The target is L-rhamnose mutarotase from Micromonas pusilla: MDRVRDARSRPASMVKTYVQTVCLREGTEDEYRAYHADCWPAVVKSLAEVGIRELDIYLTPGAGDALSRLVMVMKTTDAFDPAVDFPRHASSSPVVAEWEARMKAFQTPAPEAKQDAWWSPMEQVFDLSAQLASAGARAGYKVPEG

The starting design is an 84-residue minibinder: GEEELRRKIRQLRRQIFDVAARLQQHQMAYAALGQNDPELSRLIREDQAELDRLNAERKKYRAQLAAVQAASGQPPPSVEDERD

Folding the sequences together gives this model.
Amino acid sequence: MDRVRDARSRPASMVKTYVQTVCLREGTEDEYRAYHADCWPAVVKSLAEVGIRELDIYLTPGAGDALSRLVMVMKTTDAFDPAVDFPRHASSSPVVAEWEARMKAFQTPAPEAKQDAWWSPMEQVFDLSAQLASAGARAGYKVPEG
Amino acid sequence: GEEELRRKIRQLRRQIFDVAARLQQHQMAYAALGQNDPELSRLIREDQAELDRLNAERKKYRAQLAAVQAASGQPPPSVEDERD
């Protein structure tokens, strides 16, 4: 069954979710926003080609000594592996390589990042759907469907 | 004045992008060698430190530019014209 032809009936678990975080260097927020308001077409195409189905980036402004923080939420195919596929994306053409280099000018690793890491993974600590299923099973309560 | 500060900021932006490109090249090479090359690890840290220095300088000039813009109904600052 092709997920495109019957998307409404596809299981929710057919994609993987990655959540990662990095900081923005001070003074780069407006330029970062401007780049992402009109992302280079070659970059957008390359992201999709390596198995990324959704990629959303959220910014929370820094305050005091804290830098602004980016959180990237990706939904990918089951075959996607960030350790393999991000490098493949970054090297897919000179245009994409240049875009990624410019992003490194704006970004800096978070304070908690492991040595030599750039983006840091974030742990999922709550899953409402799982909790609703568990609550329904324990209480005999039918979970609302919508 | 304001134009001189804008020119310095543009020059710093170019320098920052040059260092970022170098950092990207080092990181790609480091990944290709299995993340086990101490010389590339050192070069990555040096590139990051250089970006930090350049960004701190850019912050300084942006603060000066903001001050000039806030005083735009005031006499133009002449201090930037005399730094050559």
């Amino acid at each position: 069954m092709d997920r495109v032809r019957d998307a409404r009936s596809r299981p929710a678990s057919m994609v993987k979710t990655y959540v990662q975080t990095v900081c923005l260097r001070e003074g780069t927020e407006d330029e970062y926003r401007a780049y992402h308001a009109d992302c280079w077409p070659a970059v957008v195409k390359s992201l999709a080609e390596v198995g990324i189905r959704e990629l959303d980036i959220y910014l929370t402004p820094g305050a005091g000594d804290a830098l602004s923080r980016l959180v990237m939420v990706m939904k990918t195919t089951d075959a996607f592996d960030p350790a393999v596929d991000f490098p493949r994306h970054a090297s897919s053409s000179p245009v994409v390589a240049e875009w990624e280099a410019r992003m490194k000018a704006f970004q800096t690793p978070a304070p908690e990042a492991k040595q030599d890491a750039w983006w840091s993974p974030m742990e999922q600590v709550f899953d409402l759907s799982a909790q609703l299923a568990s609550a329904g099973a324990r209480a005999g309560y039918k979970v609302p469907e919508g | 004045g304001e134009e001189e500060l804008r020119r310095k900021i543009r020059q710093l932006r170019r320098q920052i992008f040059d260092v970022a490109a170098r950092l990207q090249q080092h990181q790609m090479a480091y990944a290709a060698l299995g993340q086990n090359d101490p010389e590339l690890s050192r070069l990555i840290r040096e590139d990051q430190a250089e970006l930090d220095r350049l960004n701190a300088e850019r912050k300084k000039y942006r603060a000066q530019l903001a001050a000039v813009q806030a005083a735009s109904g005031q006499p133009p600052p002449s201090v930037e014209d005399e730094r050559d």

The binder's first helix lies against a helical stretch of the target that includes A101, K104, A105 and F106. Its second helix runs past target loops carrying R25, E26, D116 and W118. All structures and outcomes here come from computed models of the interface, not from measurements. Each trial mutates the template, the best binder so far.

## Trial 1

R58, in the binder's second helix, grazes target T28 and E31. How does R58->K affect the predicted favourability of binding?

Result: It goes down, and no reliable pose emerges. Lysine keeps the positive charge, so arginine's reach or its broad hydrogen-bonding tip may be what matters. The template stays.

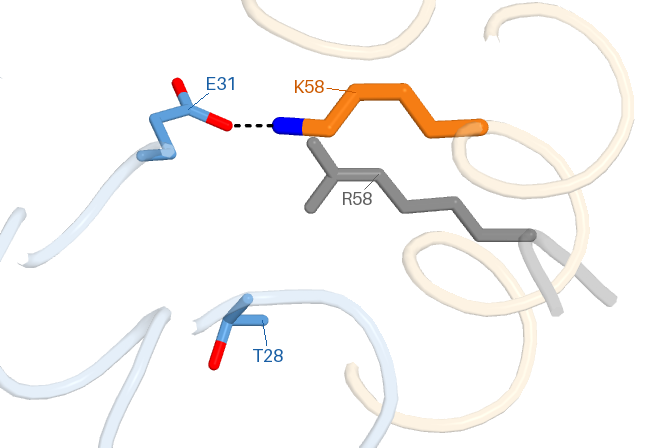
R58->K near target T28 and E31, with the old side chain gray, the new one orange and target residues blue. In every panel, a dashed line is a polar contact in that particular model; the description keeps to bonds found in a majority of the models.

## Trial 2

Binder L51 brushes target R25 and K104, while binder R58 lies near target E31. How would you describe the impact of L51->A with R58->Q on predicted binding?

Result: Negative, most likely, so both are dropped. The model cannot place this binder with confidence. Lost hydrophobic bulk, the lost arginine or both could be responsible.

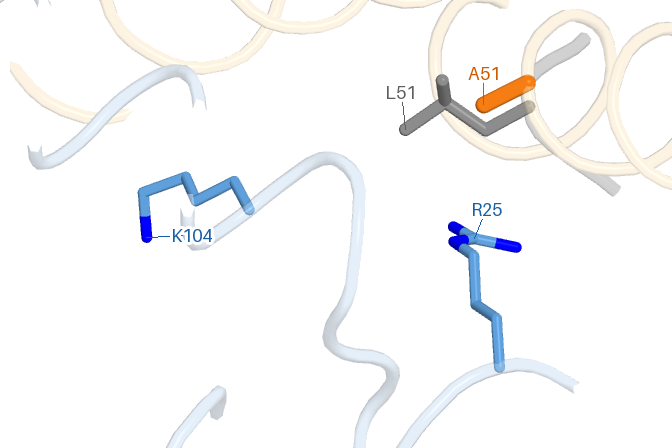
L51->A beside target R25 and K104.

## Trial 3

In the second helix, binder D52 forms a salt bridge with target R25, and binder N55 rests against the same arginine. Do D52->E and N55->K weaken or strengthen the modelled grip?

Result: They weaken it and are not kept. The pose is uncertain. Lysine may repel target R25, or the longer glutamate may fit the bridge poorly.

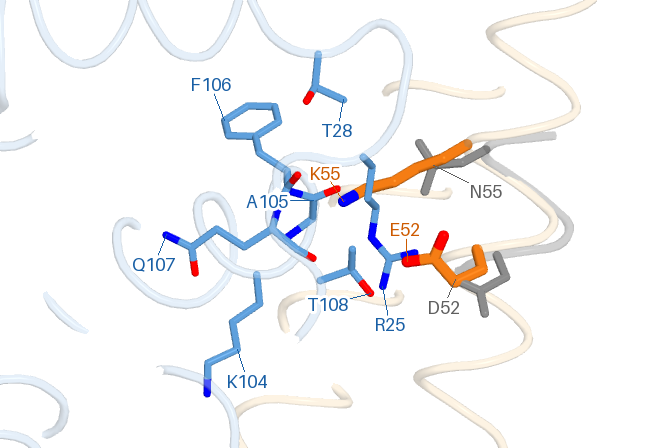
D52->E and N55->K laid onto the template's pose, near target R25, T28 and K104.

## Trial 4

Binder D18, in the first helix, and Q35, in a loop, make no lasting contact with the target. Would adopting D18->E with Q35->N improve the template's predicted binding?

Result: Yes, an improvement, and this becomes the template. Neither new residue holds the target either, so contacts do not explain the gain.

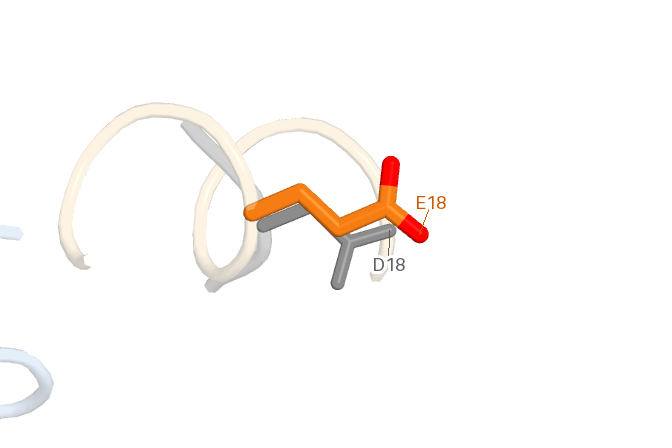
D18->E, with no target residue close enough to draw.

## Trial 5

Binder L23, in the first helix, packs against target W118, and binder I44, in the second, skims target D116. Do you estimate that L23->F with I44->L improves, impairs or maintains binding?

Result: It is predicted to impair binding, and the template stands. F23 touches target K104 and W118, but L44 loses contact and binder S41 loses its hydrogen bond to target D116. The larger ring may push the helices off their seat, though its effect is not isolated.

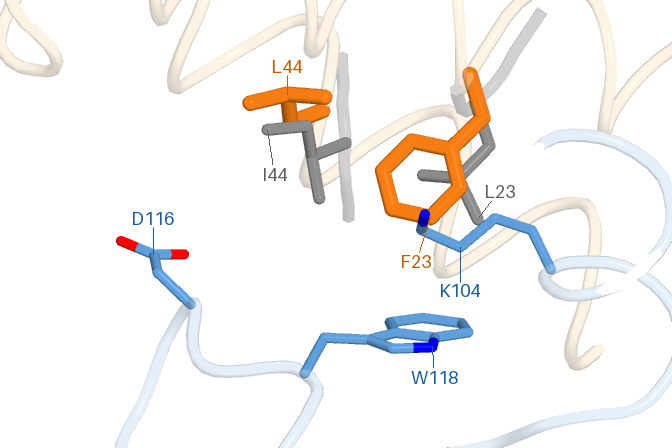
L23->F and I44->L with target K104, D116 and W118.

## Trial 6

Both in the first helix, binder E2 is away from the interface, while Q24 lies against target E100 and A101 and hydrogen-bonds to target K104. How do E2->Q and Q24->N affect the computed favourability of binding?

Result: It goes up, and both are carried forward. Q2 makes no contact, and N24 rests on target A101. Elsewhere, binder L51 meets target R25 and binder R62 bonds to the backbone of target G27. A shorter residue at 24 may let the binder settle, but neither mutation is tested alone.

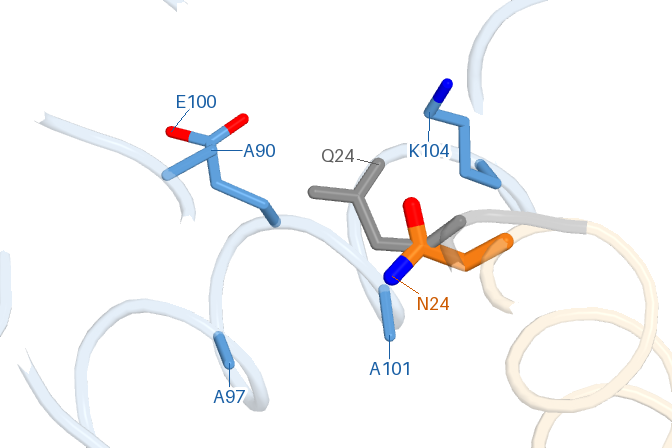
Q24->N among target A97, E100, A101 and K104.

## Trial 7

Binder A21, in the first helix, just reaches target A101, and binder L51 leans on target R25. What impact would you expect from A21->D with L51->Y?

Result: Strongly negative for predicted binding, so the pair is discarded. No dependable pose is found. Aspartate brings charge beside a nonpolar alanine and tyrosine adds bulk, and either could disrupt the fit.

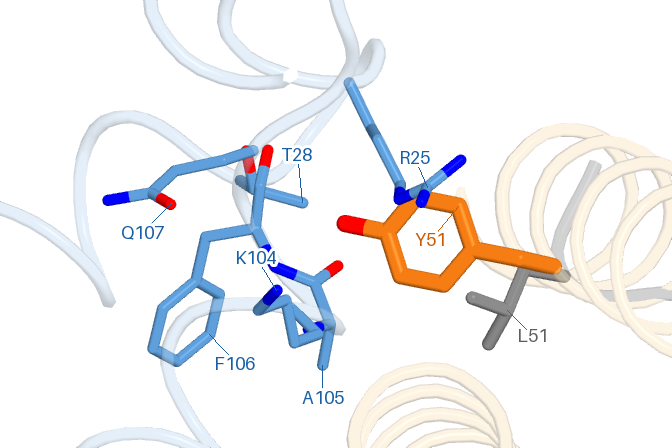
L51->Y laid onto the template's pose, near target R25, K104 and A105.

## Trial 8

Binder L23 sits against target W118. Does L23->M weaken or strengthen the predicted grip?

Result: It weakens it, and leucine stays. M23 touches both target K104 and W118, but binder A20 loses target K104 and binder R62 loses its backbone bond. Binder R13 gains a hydrogen bond to target Y35 but nears the like-charged target R102. Together with the phenylalanine variant, this suggests that leucine's compact shape fits better.

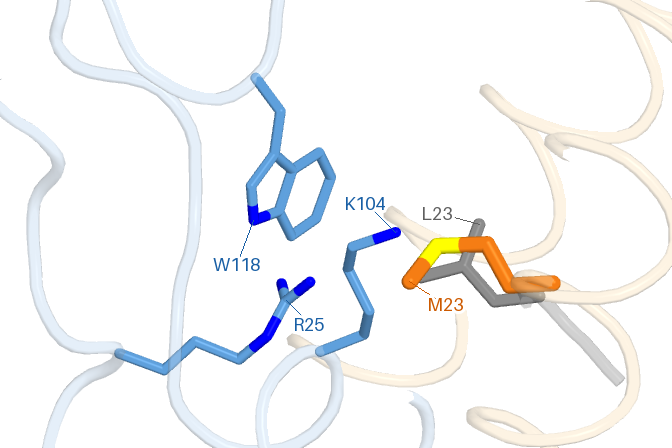
L23->M with target R25, K104 and W118.

## Trial 9

In the second helix, binder N55 lightly touches target R25, E26, T28 and A105, and binder R62 hydrogen-bonds to the backbone of target G27. Would switching to N55->S with R62->Y improve modelled binding?

Result: No, it is a lateral change in the model, so the template stays. S55 only grazes target R25, and Y62 makes no lasting contact. New contacts from binder N24 to target A97 and E100 may offset the losses.

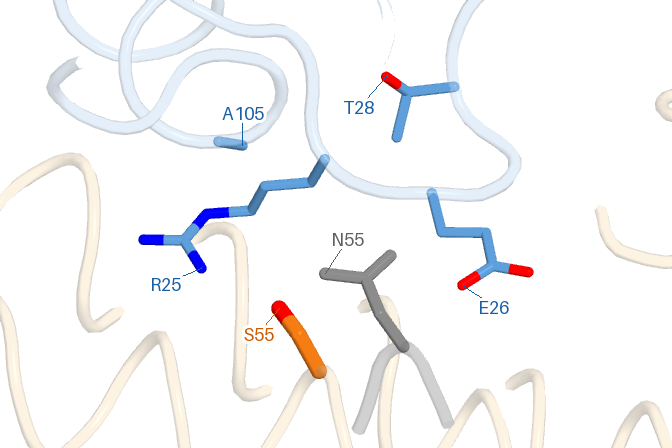
N55->S near target R25, E26, T28 and A105.

## Trial 10

Binder K59, in the second helix, packs against target E26 and forms a salt bridge with it. Is K59->I expected to improve, impair or maintain binding?

Result: It likely improves binding in the model and joins the template. I59 keeps the packing without the bridge, and binder N55 gains a hydrogen bond to the backbone of target E26. The bridge may have been worth less than a closer fit to this loop.

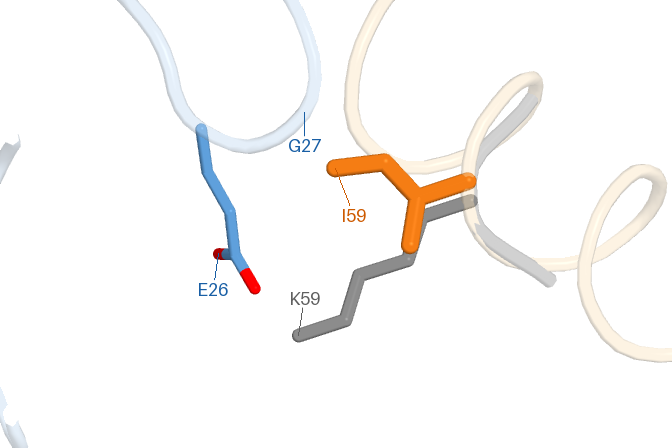
K59->I beside target E26 and G27.

## Trial 11

Binder A20, in the first helix, nestles against target K104 and A105, and binder I59 touches target E26. How do A20->F and I59->K affect the predicted favourability of binding?

Result: It falls sharply, and neither is kept. No convincing pose remains. Restoring lysine undoes the previous gain, but earlier designs docked with it, so the likelier cause is a ring crowding alanine's small space.

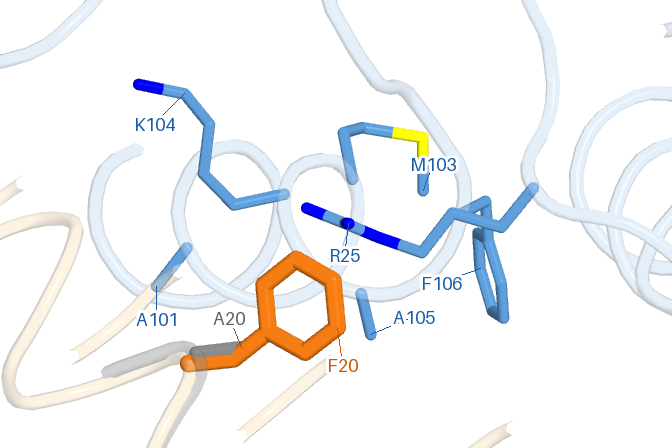
A20->F laid onto the template's pose, among target A101, K104, A105 and F106.

## Trial 12

In the current template, binder N24 touches target A101 and hydrogen-bonds to target K104. Binder V79, in the third helix, rests on target D30 and E31. How would you describe the modelled impact of N24->I with V79->H?

Result: Negative, most likely, and the template is unchanged. I24 packs against target E100, A101 and K104 but cannot form the side-chain hydrogen bond, while H79 retains only target E31. Either loss could contribute.

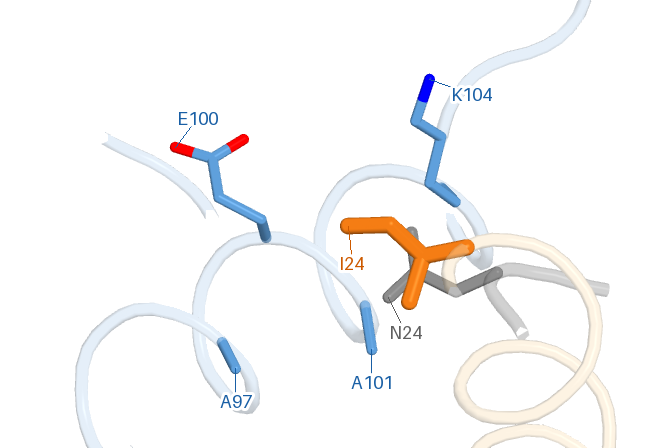
N24->I with target A97, E100, A101 and K104.

## Trial 13

Binder N24 bonds to target K104, and binder I44 brushes target D116. Do N24->E and I44->V weaken or strengthen the computed grip?

Result: They weaken it greatly and are set aside. E24 forms a salt bridge with target K104, yet V44 loses contact and binder I16 comes off target A105. Nearby target E100 may make an acid unwelcome, though the valine could share the blame.

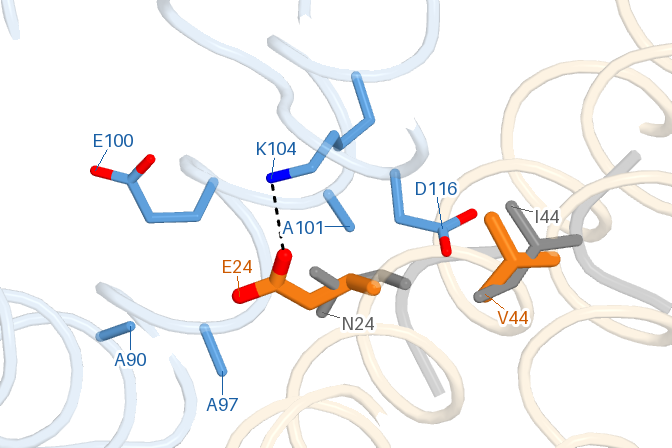
N24->E and I44->V with target E100, A101, K104 and D116.

## Trial 14

In the second helix, binder S41 hydrogen-bonds to target D116, and binder R45 grazes target Q115 and D116. Would taking on S41->D with R45->E improve predicted binding?

Result: No, a large setback, so the template holds. The binder adopts a different pose in which neither new residue engages the target. Two acids facing target D116 would plausibly be repelled.

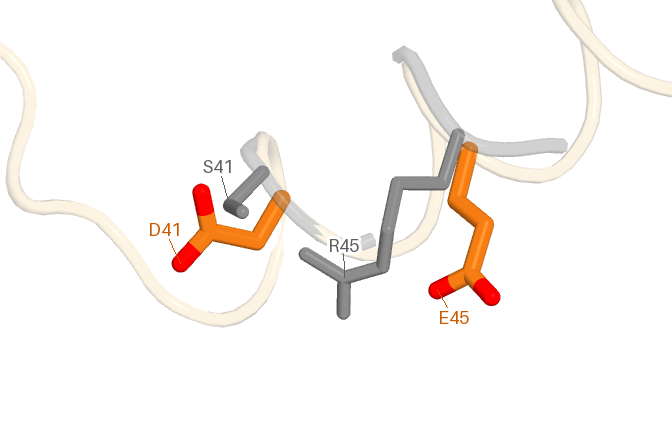
S41->D and R45->E, with the template laid onto the variant's pose and no target residue close enough to draw.

## Trial 15

Binder A20 packs against target K104 and A105, and binder R58 now forms a salt bridge with target E31. Is A20->P with R58->F predicted to improve, impair or maintain binding?

Result: It likely impairs binding severely, and both are rejected. The model finds no trustworthy pose. Proline can kink a helix and phenylalanine cannot form the bridge, so either may be enough.

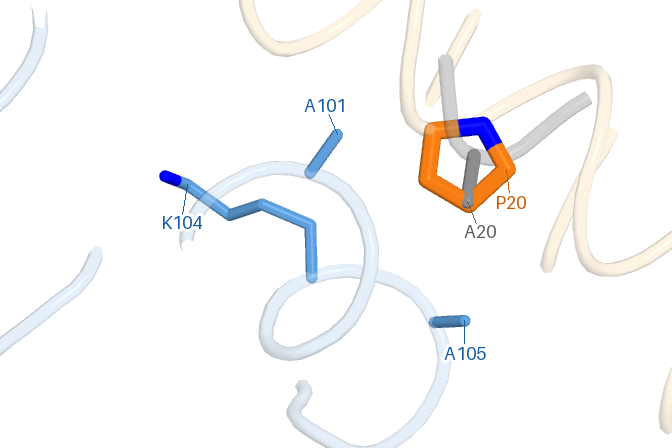
A20->P near target A101, K104 and A105.

## Trial 16

Binder N55 hydrogen-bonds to the backbone of target E26, and binder I59 packs against that same residue. How do N55->D and I59->N affect the modelled favourability of binding?

Result: It goes up, giving a new template. D55 forms a salt bridge with target R25, and N59 keeps contact with target E26. Binder N24 gains a bond to the backbone of target A97, while binder Q48 and L51 lose their contacts with target R25. A second acid beside that arginine is a plausible, though not isolated, cause.

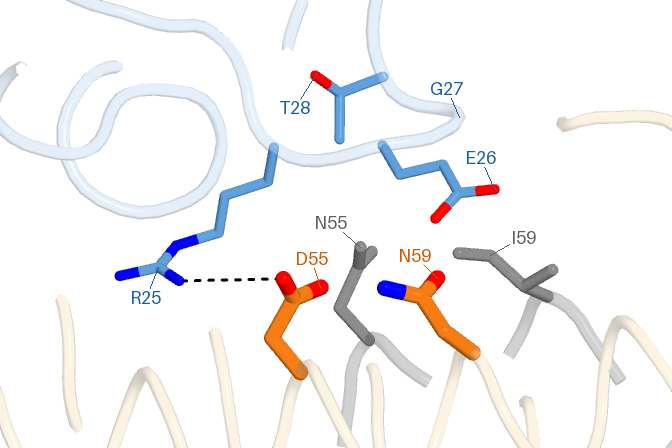
N55->D and I59->N with target R25, E26, G27 and T28.

## Trial 17

Binder D55 pairs with target R25, and binder R62 hydrogen-bonds to the backbone of target E26. What impact would you expect D55->N with R62->I to have on binding?

Result: A negative one, by prediction, so both are dropped. N55 trades the salt bridge for a bond to the backbone of target E26, and I62 makes no lasting contact. The R62 bond was lost without net cost in trial 9, which points tentatively to the missing acid.

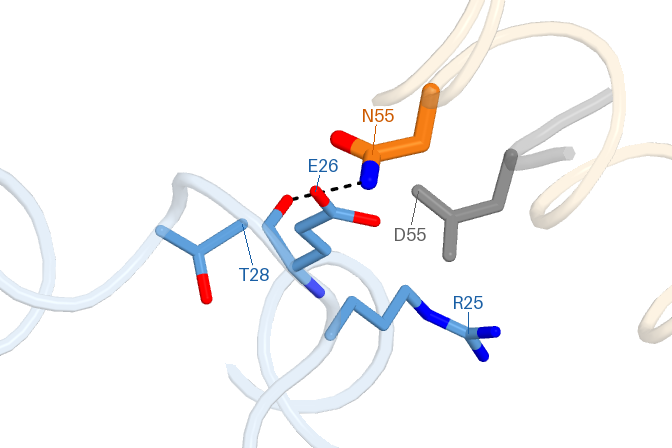
D55->N near target R25, E26 and T28.

## Trial 18

Binder Y30, in the first helix, skims target D116, and binder L51 lightly touches target R25 and K104. Do Y30->N and L51->E weaken or strengthen the predicted grip?

Result: They weaken it greatly and are not adopted. The pose changes, and neither new residue holds the target. The original hydrophobic side chains may support the binder's shape more than their light contacts suggest.

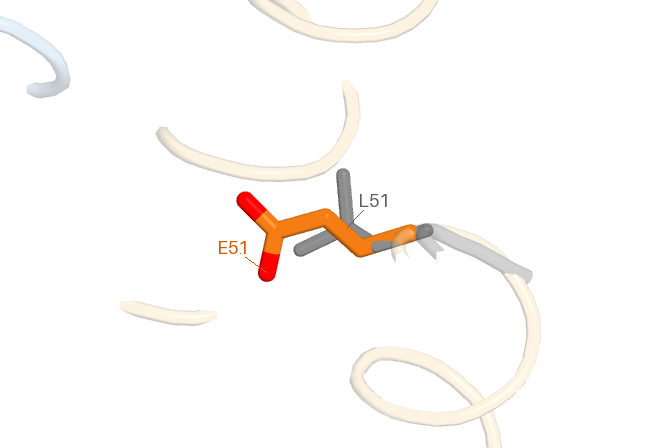
L51->E, with the template laid onto the variant's pose and no target residue close enough to draw.

## The final design

The best design is the template from trial 16: GQEELRRKIRQLRRQIFEVAARLNQHQMAYAALGNNDPELSRLIREDQAELDRLDAERNKYRAQLAAVQAASGQPPPSVEDERD

It differs from the start by E2->Q, D18->E, Q24->N, Q35->N, N55->D and K59->N. Its predicted binding is far better, and its interface is modelled with confidence.

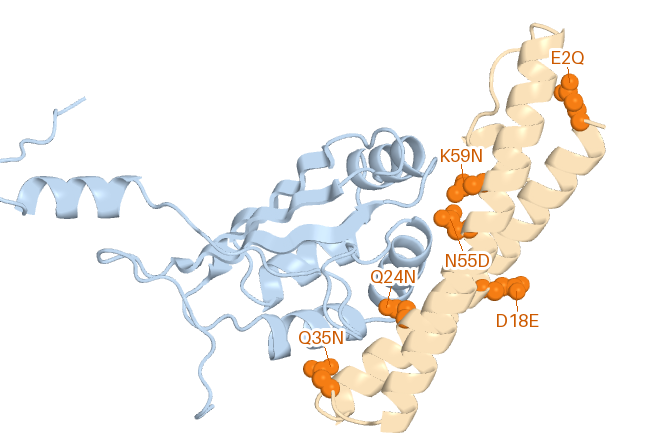
The final complex, with the target pale blue, the binder pale orange and the side chains that differ from the start as orange spheres.

## What this target wants

On the binder's first helix, the predictions favor a close hydrophobic fit: I16, F17 and a small A20 around target A105, and L23 against target W118. Position 24 does best with a short, neutral amide, which joins binder Q27 in hydrogen-bonding to target K104.

On the second helix, they favor acids at 52 and 55 facing target R25, an uncharged residue at 59 against target E26, and S41 and R45 opposite target D116. Binder R13 and R83 pair with target E31, though neither is mutated here. Binder L51 and R58 are worth keeping despite their modest contacts, since every variant replacing either fares worse.

The predictions disfavor bulk or proline at binder position 20, longer or larger side chains at 23, lysine at 55, and acids at 24, 41 and 45. Most of these lessons come from paired mutations, so they remain inferences.